# Reading the interface between a minibinder and a Mut7-C domain

The surface this minibinder covers spans helices, strands and loops of a Mut7-C RNAse domain-containing protein from Methanomicrobia. It is rich in tryptophan, methionine and leucine, with some charged side chains and stretches of backbone available for hydrogen bonding.

Target sequence: MKENKGEKELRFVTDRMLGKLSTWLRILGHDTVYAAEVKGKSVEGEEDEDKALVAFAEHEARILLTRDKNLASSARKRGVQCVQIKTDDAMEQLKELLRHNVFINLEPVPARCSECNARVRKVAEGEEAILREKSYVPASMVGKCEFWVCERCGRIYWEGGHWRNMRERLRQLK

Starting binder, 63 residues: DSFYAMMYFPLAEKRYILLIGSPEKNEGMALLVRYNEERDKFFVVDMEEITYEQYEELVEKYQ

Predicted structure:
């Protein structure tokens, strides 16, 4: 039984200016919703979109990441946890999160699809046809490593052999 | 059709470098991570953007 899931995992929602950050947060295993994916956007203007984004973050108990000072202020007034991101580069933005004590956990196996934020599941024995349908999956690796598939878009992920050997050594140390 | 490969190498006790790369986007990330035994999880200590060519060079270096 894995006990690590007993702790609250960090979940995010990002404004429209943070699309690349969203991709990286998903790759690092965090449930991250990107603003363009939030339903209920008003056609009436920016303020309606901002209200919808803050309400979504509140409803889903997500940390709001935004470059917009006014949006961050509005979120804080509603008690929504928020980090105002000040840099333009996604790598610097990740470092900003570390400086704000928003600790980024790395899941050692794929957990989230970088493209659609859906969960990935382990590919079972007997499902090898899924792997063969993807030209980017090396046929020589089928049966030799573990694979994961995105439950929504079908993207395939796998781990390198070095990673698995190291996990086995770590388990031997307890 | 983005693809990210992940390769992971020990640097010291409970400290590792994780390499992530996408050839389609010619981008990647090198992360210094620490393994936390109590949580059975890796935590990011530091990170640096790399190109996919740098990803391939680093994978070869740390093999």
């Amino acid at each position: 039984m894995k006990e690590n899931k007993g702790e609250k995992e960090l979940r995010f929602v990002t404004d429209r200016m943070l699309g690349k950050l969203s991709t990286w947060l998903r790759i690092l295993g965090h449930d991250t919703v990107y603003a363009a994916e939030v339903k209920g956007k008003s056609v009436e203007g920016e303020e309606d979109e901002d209200k919808a984004l803050v309400a979504f973050a509140e409803h889903e108990a997500r940390i709001l990441l935004t470059r917009d000072k006014n949006l961050a202020s509005s979120a804080r007034k509603r008690g929504v946890q928020c980090v105002q991101i000040k840099t333009d580069d996604a790598m610097e933005q990740l470092k900003e999160l570390l400086r704000h004590n928003v600790f980024i956990n790395l899941e050692p196996v794929p957990a989230r699809c970088s493209e659609c934020n859906a969960r990935v599941r382990k590919v079972a024995e007997g499902e090898e046809a899924i792997l063969r349908e993807k030209s980017y999956v090396p046929a020589s690796m089928v049966g030799k490593c573990e694979f994961w598939v995105c439950e929504r878009c079908g993207r395939i992920y796998w781990e390198g052999g070095h990673w698995r050997n190291m996990r086995e050594r770590l388990r031997q140390l307890k | 059709d983005s693809f990210y490969a992940m390769m992971y190498f020990p640097l010291a006790e409970k400290r590792y470098i994780l390499l992530i790369g996408s050839p389609e986007k010619n981008e990647g990330m090198a992360l210094l991570v620490r393994y936390n035994e109590e949580r059975d999880k890796f935590f990011v200590v530091d990170m640096e953007e790399i190109t996919y060519e740098q990803y391939e060079e680093l994978v070869e270096k740390y093999q």

Every structure and outcome here comes from computation, and no affinity has been measured.

In the starting model, binder F42 and V44 on strand 4 pair backbone to backbone with target L106 and I104, and side chains from all four binder strands reach the target. Each mutant is made from the incumbent, the best design so far, and judged against it.

## 1. F9L

Relative to the incumbent, F9L is predicted to bind about the same. Binder F9, on strand 1, rests against target H162, whereas leucine only grazes target M166. Binder M29 also loses its packing with target L94, as does binder R39 with target E7. The ring seems dispensable, but the edit gains nothing and is not kept.

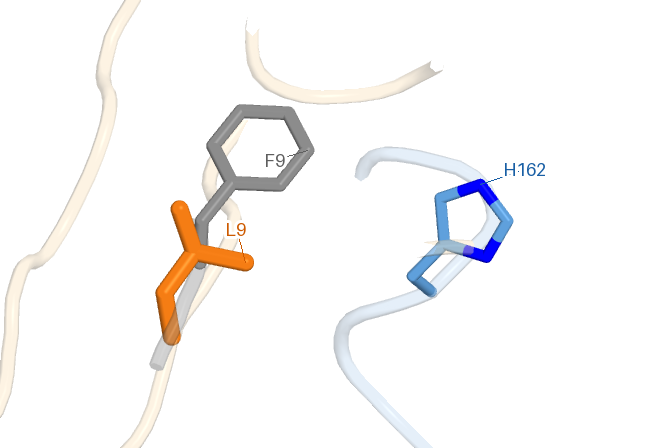
F9L beside target H162, with the old side chain gray, the new one orange and the target blue. Here and below, any dashes link polar atoms that lie close in one sampled model; the discussion ignores those that don't recur across predictions.

## 2. R39Y

Consider R39Y: predicted affinity is essentially unchanged. This binder loop arginine lies against target E7 and forms a salt bridge with it, while tyrosine leans on target G6 instead. The charge pair may be worth little, as is common where water competes for the charges. R39 stays.

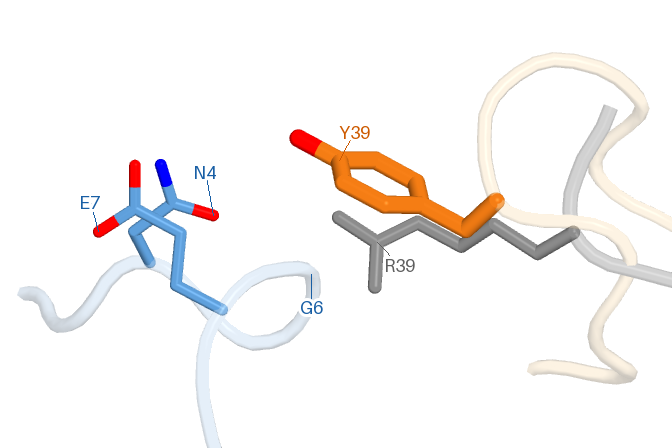
R39Y with target N4, G6 and E7.

## 3. M47R

The M47R edit hurts predicted binding. Binder M47, on strand 4, nestles among target M91, L94, K95 and L98, and its backbone hydrogen-bonds to K95. The mutant cannot be placed reliably on the target, so its contacts are unknown. A likely problem is putting a positive charge in a greasy patch beside a lysine. M47 stays.

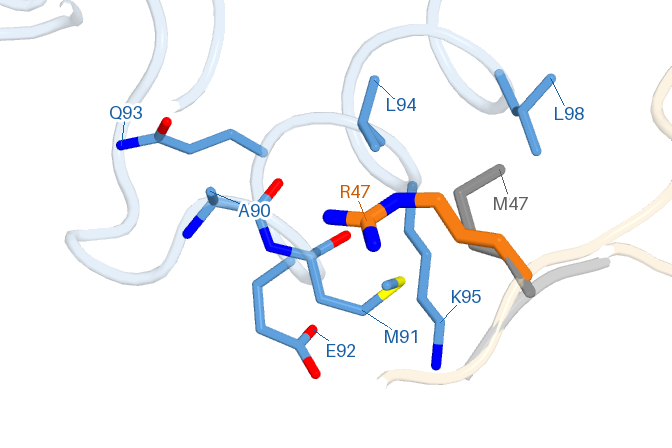
M47R laid onto the earlier design's pose, near target M91, L94, K95 and L98.

## 4. E38M

All told, the E38M mutant is expected to bind much like the incumbent. Binder E38, in a loop, just brushes target N4, and methionine finds no lasting partner. Binder K41 picks up contact with target N105, to no evident benefit. The position looks peripheral, and the edit is dropped.

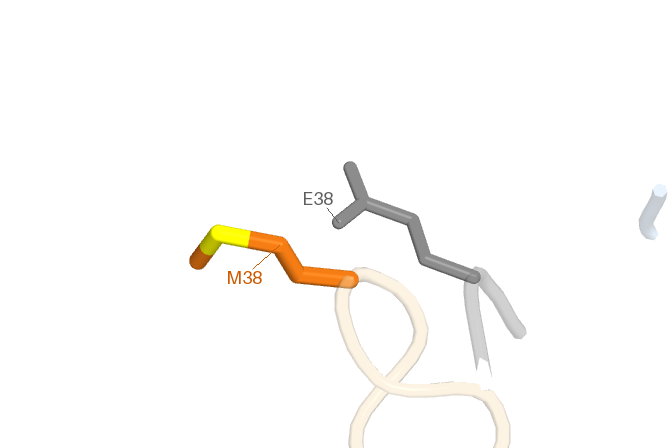
E38M, with no target residue near enough to draw.

## 5. R39H

Basically, R39H pushes predicted binding nowhere. Histidine gives up the loop's salt bridge to target E7 and makes no stable contact in its place. Binder S2 also loses its backbone hydrogen bond to target R155, and binder F42 comes away from target P108. Again the salt bridge looks optional, and the starting design remains the incumbent.

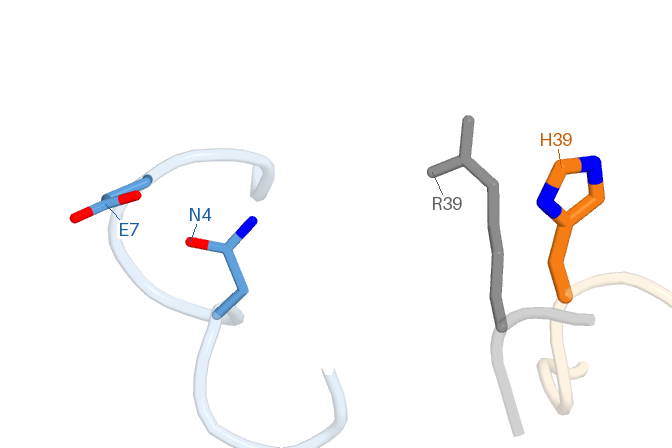
R39H with target N4 and E7.

## 6. M29Y

If M29Y is tested, it is predicted to come out behind the incumbent. Binder M29, on strand 3, fits against target helix residues W24, M91 and L94. The mutant has no trustworthy bound arrangement to inspect. Plausibly, flexible methionine follows a contour that a broad, rigid ring cannot. M29 stays.

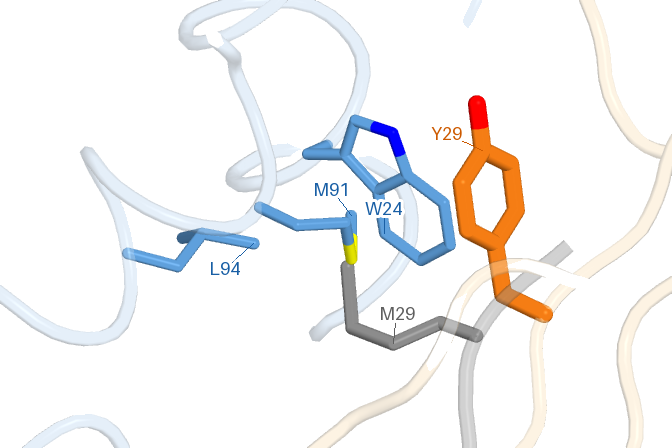
M29Y with target W24, M91 and L94.

## 7. L18F

Compared with the incumbent, L18F is predicted to bind better. On binder strand 2, leucine meets target L106, while phenylalanine keeps that contact and extends to target P108. Aromatic rings often sit well against proline, and the larger side chain probably fills spare room along this nonpolar loop. L18F is carried forward.

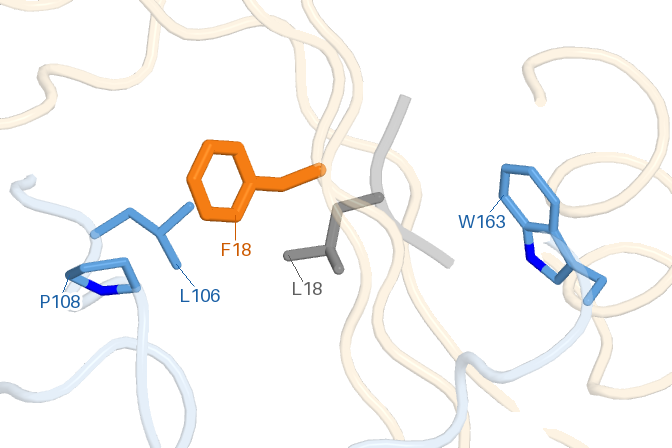
L18F with target L106, P108 and W163.

## 8. Q63R

Take Q63R: computed affinity falls relative to the L18F incumbent. Neither glutamine nor arginine at the binder's C-terminus holds a persistent contact with the target. The salt bridge from binder R39 to target E7 disappears, but R39Y and R39H lose it without penalty, so the contacts do not explain this result. Q63 stays.

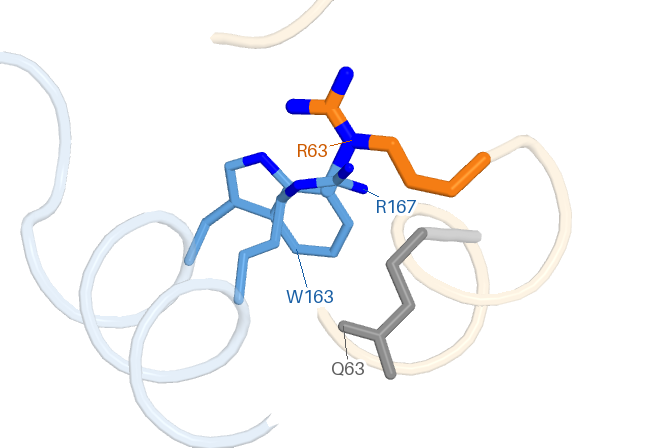
Q63R with target W163 and R167.

## 9. F3G

The F3G edit helps modelled binding. In the incumbent, F3 of the binder's N-terminal loop only skims target I156 and W158. Glycine skims the same residues and target Y136, so new packing hardly accounts for the gain. Perhaps removing an underused ring lets the backbone settle along the target strand. The incumbent becomes L18F+F3G.

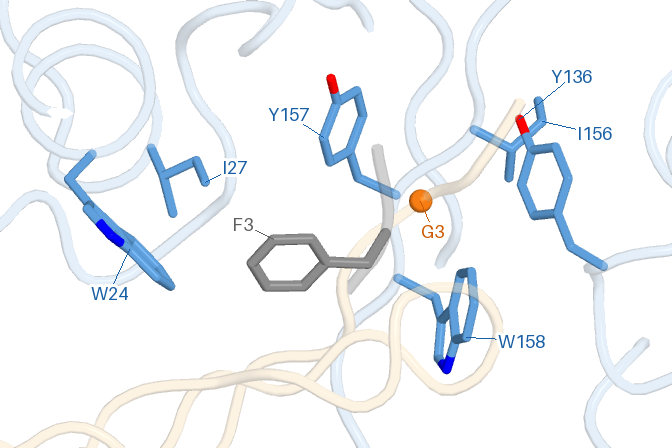
F3G with target residues including Y136, I156 and W158.

## 10. A5G

Overall, the A5G mutant is predicted to bind more strongly. Binder A5, on strand 1, presses against target W158, which glycine touches only lightly. Elsewhere, binder Y16 regains its starting contact with target M166, and binder F42 meets target W163. Removing the methyl may let the sheet seat better as a whole. The incumbent is now L18F+F3G+A5G.

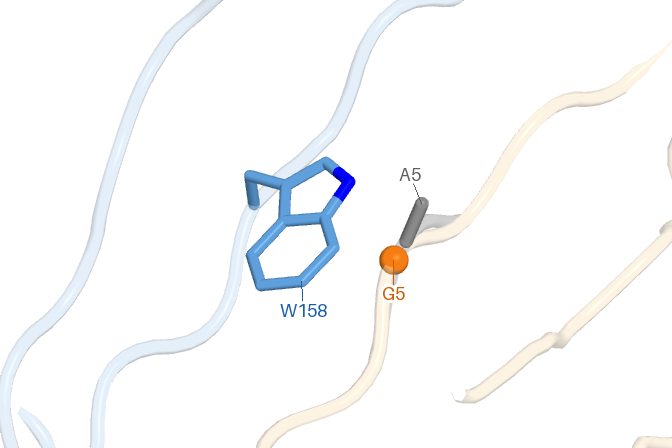
A5G beside target W158.

## 11. M29Y

On this incumbent, M29Y pushes predicted binding sharply downward. Tyrosine on strand 3 still meets target W24 and M91 but loses L94. Other contacts open up too: binder Y4 leaves target W24, binder M6 leaves target V109, and binder F18 leaves target P108. That suggests the ring props the surfaces apart, consistent with its setback on the starting design. M29 stays.

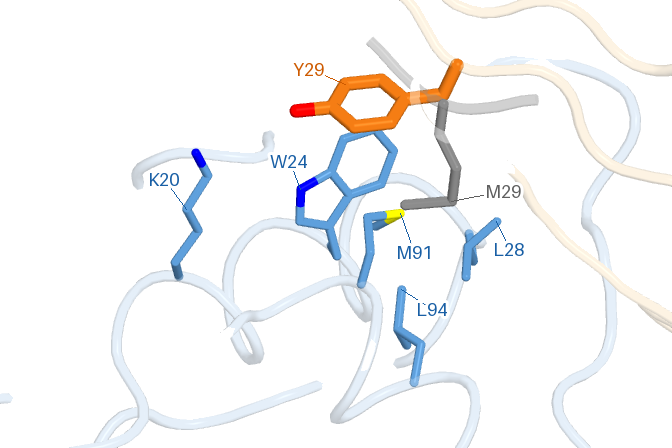
M29Y among target K20, W24, L28, M91 and L94.

## 12. M47L

Put to the test, M47L is expected to finish about level with the incumbent. Leucine on strand 4 keeps target M91 and L94, loses L98, and rests against K95 without the earlier backbone hydrogen bond. Binder V44 takes over target L98, while binder K41 parts from target E7. Unlike arginine, leucine preserves the nonpolar character, which probably explains the tolerance. The edit is not kept.

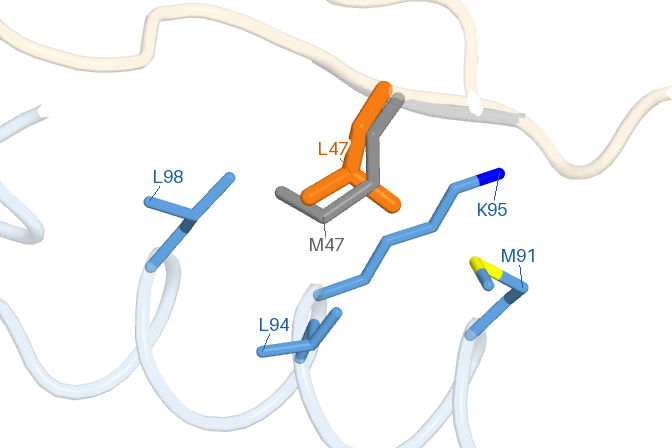
M47L with target M91, L94, K95 and L98.

## 13. Y16F

Against the incumbent, Y16F is computed to bind about equally well. Binder Y16, on strand 2, lies against target M166, and phenylalanine holds that contact while adding target L170. Either ring seems to suit this hydrophobic helix face, with the hydroxyl contributing little. Y16 stays.

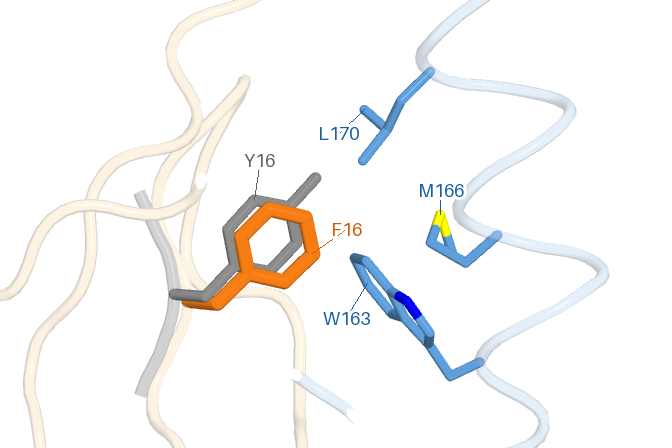
Y16F with target W163, M166 and L170.

## 14. E49A

With E49A, predicted affinity neither rises nor falls appreciably. Binder E49, on strand 4, contacts target M91 but brings its negative charge near target D89. Alanine keeps the contact and removes the like-charge pairing. Any repulsion is presumably weak, or its relief is offset by the smaller side chain. E49 stays.

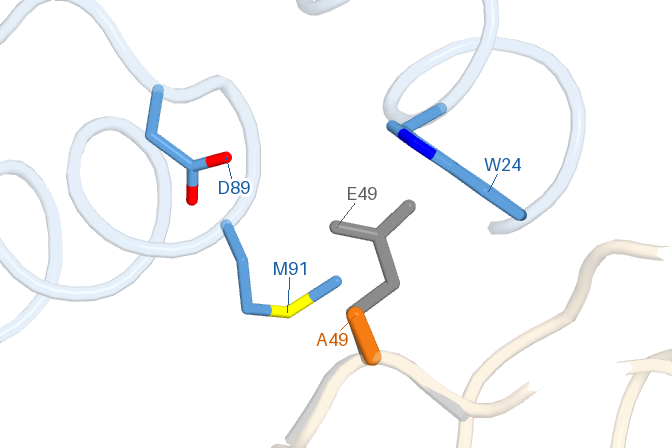
E49A with target W24, D89 and M91.

## 15. Y8M

The Y8M edit is roughly neutral for predicted binding. Binder Y8, on strand 1, sits against target E159, H162, W163 and M166 and hydrogen-bonds to the backbone of H162 and W163. Methionine forfeits those bonds and contacts target P108, W163 and M166, while binder P10 reaches target M166. New nonpolar packing may compensate for the lost polar contacts. Y8 stays.

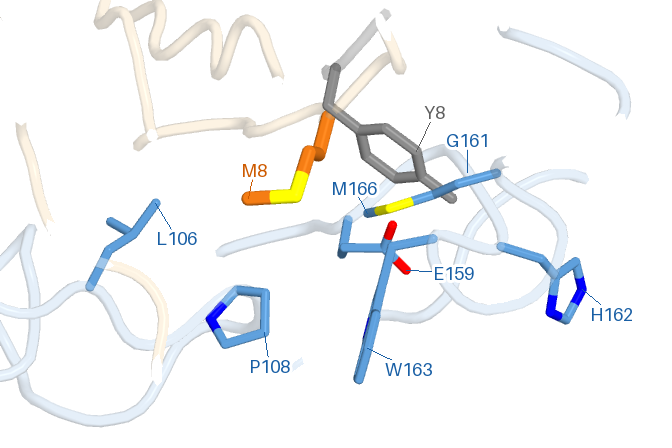
Y8M with target residues including P108, E159, H162, W163 and M166.

## 16. R39V

On balance, the R39V mutant is modelled as binding about as well as the incumbent. Here binder R39 only grazes target E7, and valine makes similarly faint contact with target K5 and G6. As with tyrosine and histidine, side-chain identity seems to matter little at this loop position. The edit is not kept.

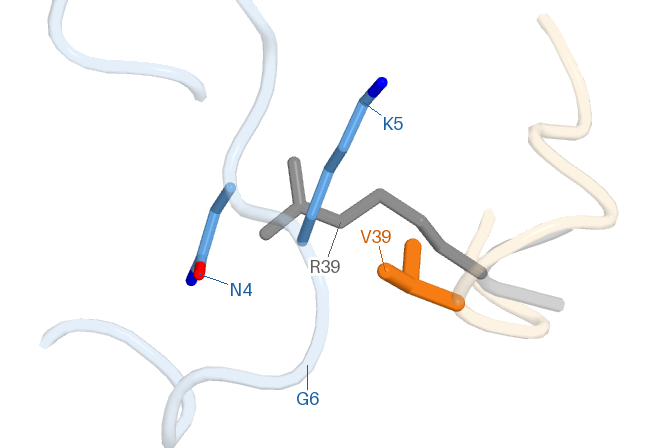
R39V with target N4, K5 and G6.

## The best design and what the target favors

The best design is F3G+A5G+L18F, which is predicted to bind far better than the start and has a confidently modelled interface.

Final binder sequence: DSGYGMMYFPLAEKRYIFLIGSPEKNEGMALLVRYNEERDKFFVVDMEEITYEQYEELVEKYQ

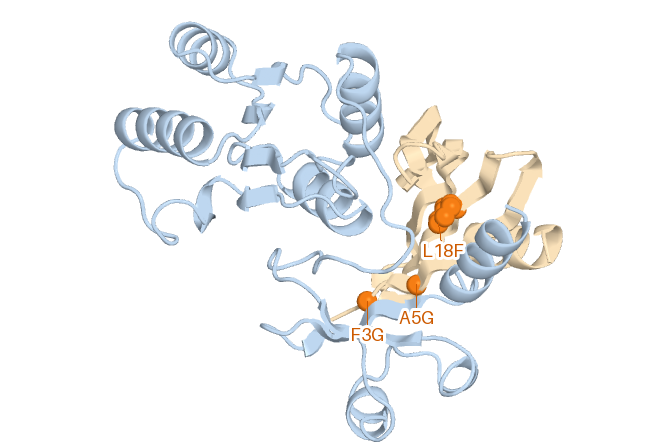
The final complex, with the target pale blue, the binder pale orange and the F3G, A5G and L18F sites as orange spheres.

The predictions favor a close-fitting hydrophobic face supported by backbone pairing. In the final model, binder F42 and V44 hydrogen-bond to the backbone of target L106 and I104, while binder Y4 and M6 pair with the stretch from target W158 to G160. Glycine is favored over the starting residues at binder positions 3 and 5, possibly because it eases that pairing. Position 18 rewards more bulk, with phenylalanine spanning target L106 and P108.

Facing the target helices around W24, M91 and L94, the predictions favor methionine at binder position 29 and methionine or leucine at 47. Near target M166, they accept tyrosine or methionine at binder position 8 and tyrosine or phenylalanine at 16. Binder positions 9, 38, 39 and 49 tolerate the replacements tried. The edits predicted to be worth avoiding are tyrosine at 29 above all, arginine at 47 and, for reasons the contacts leave unclear, arginine at 63.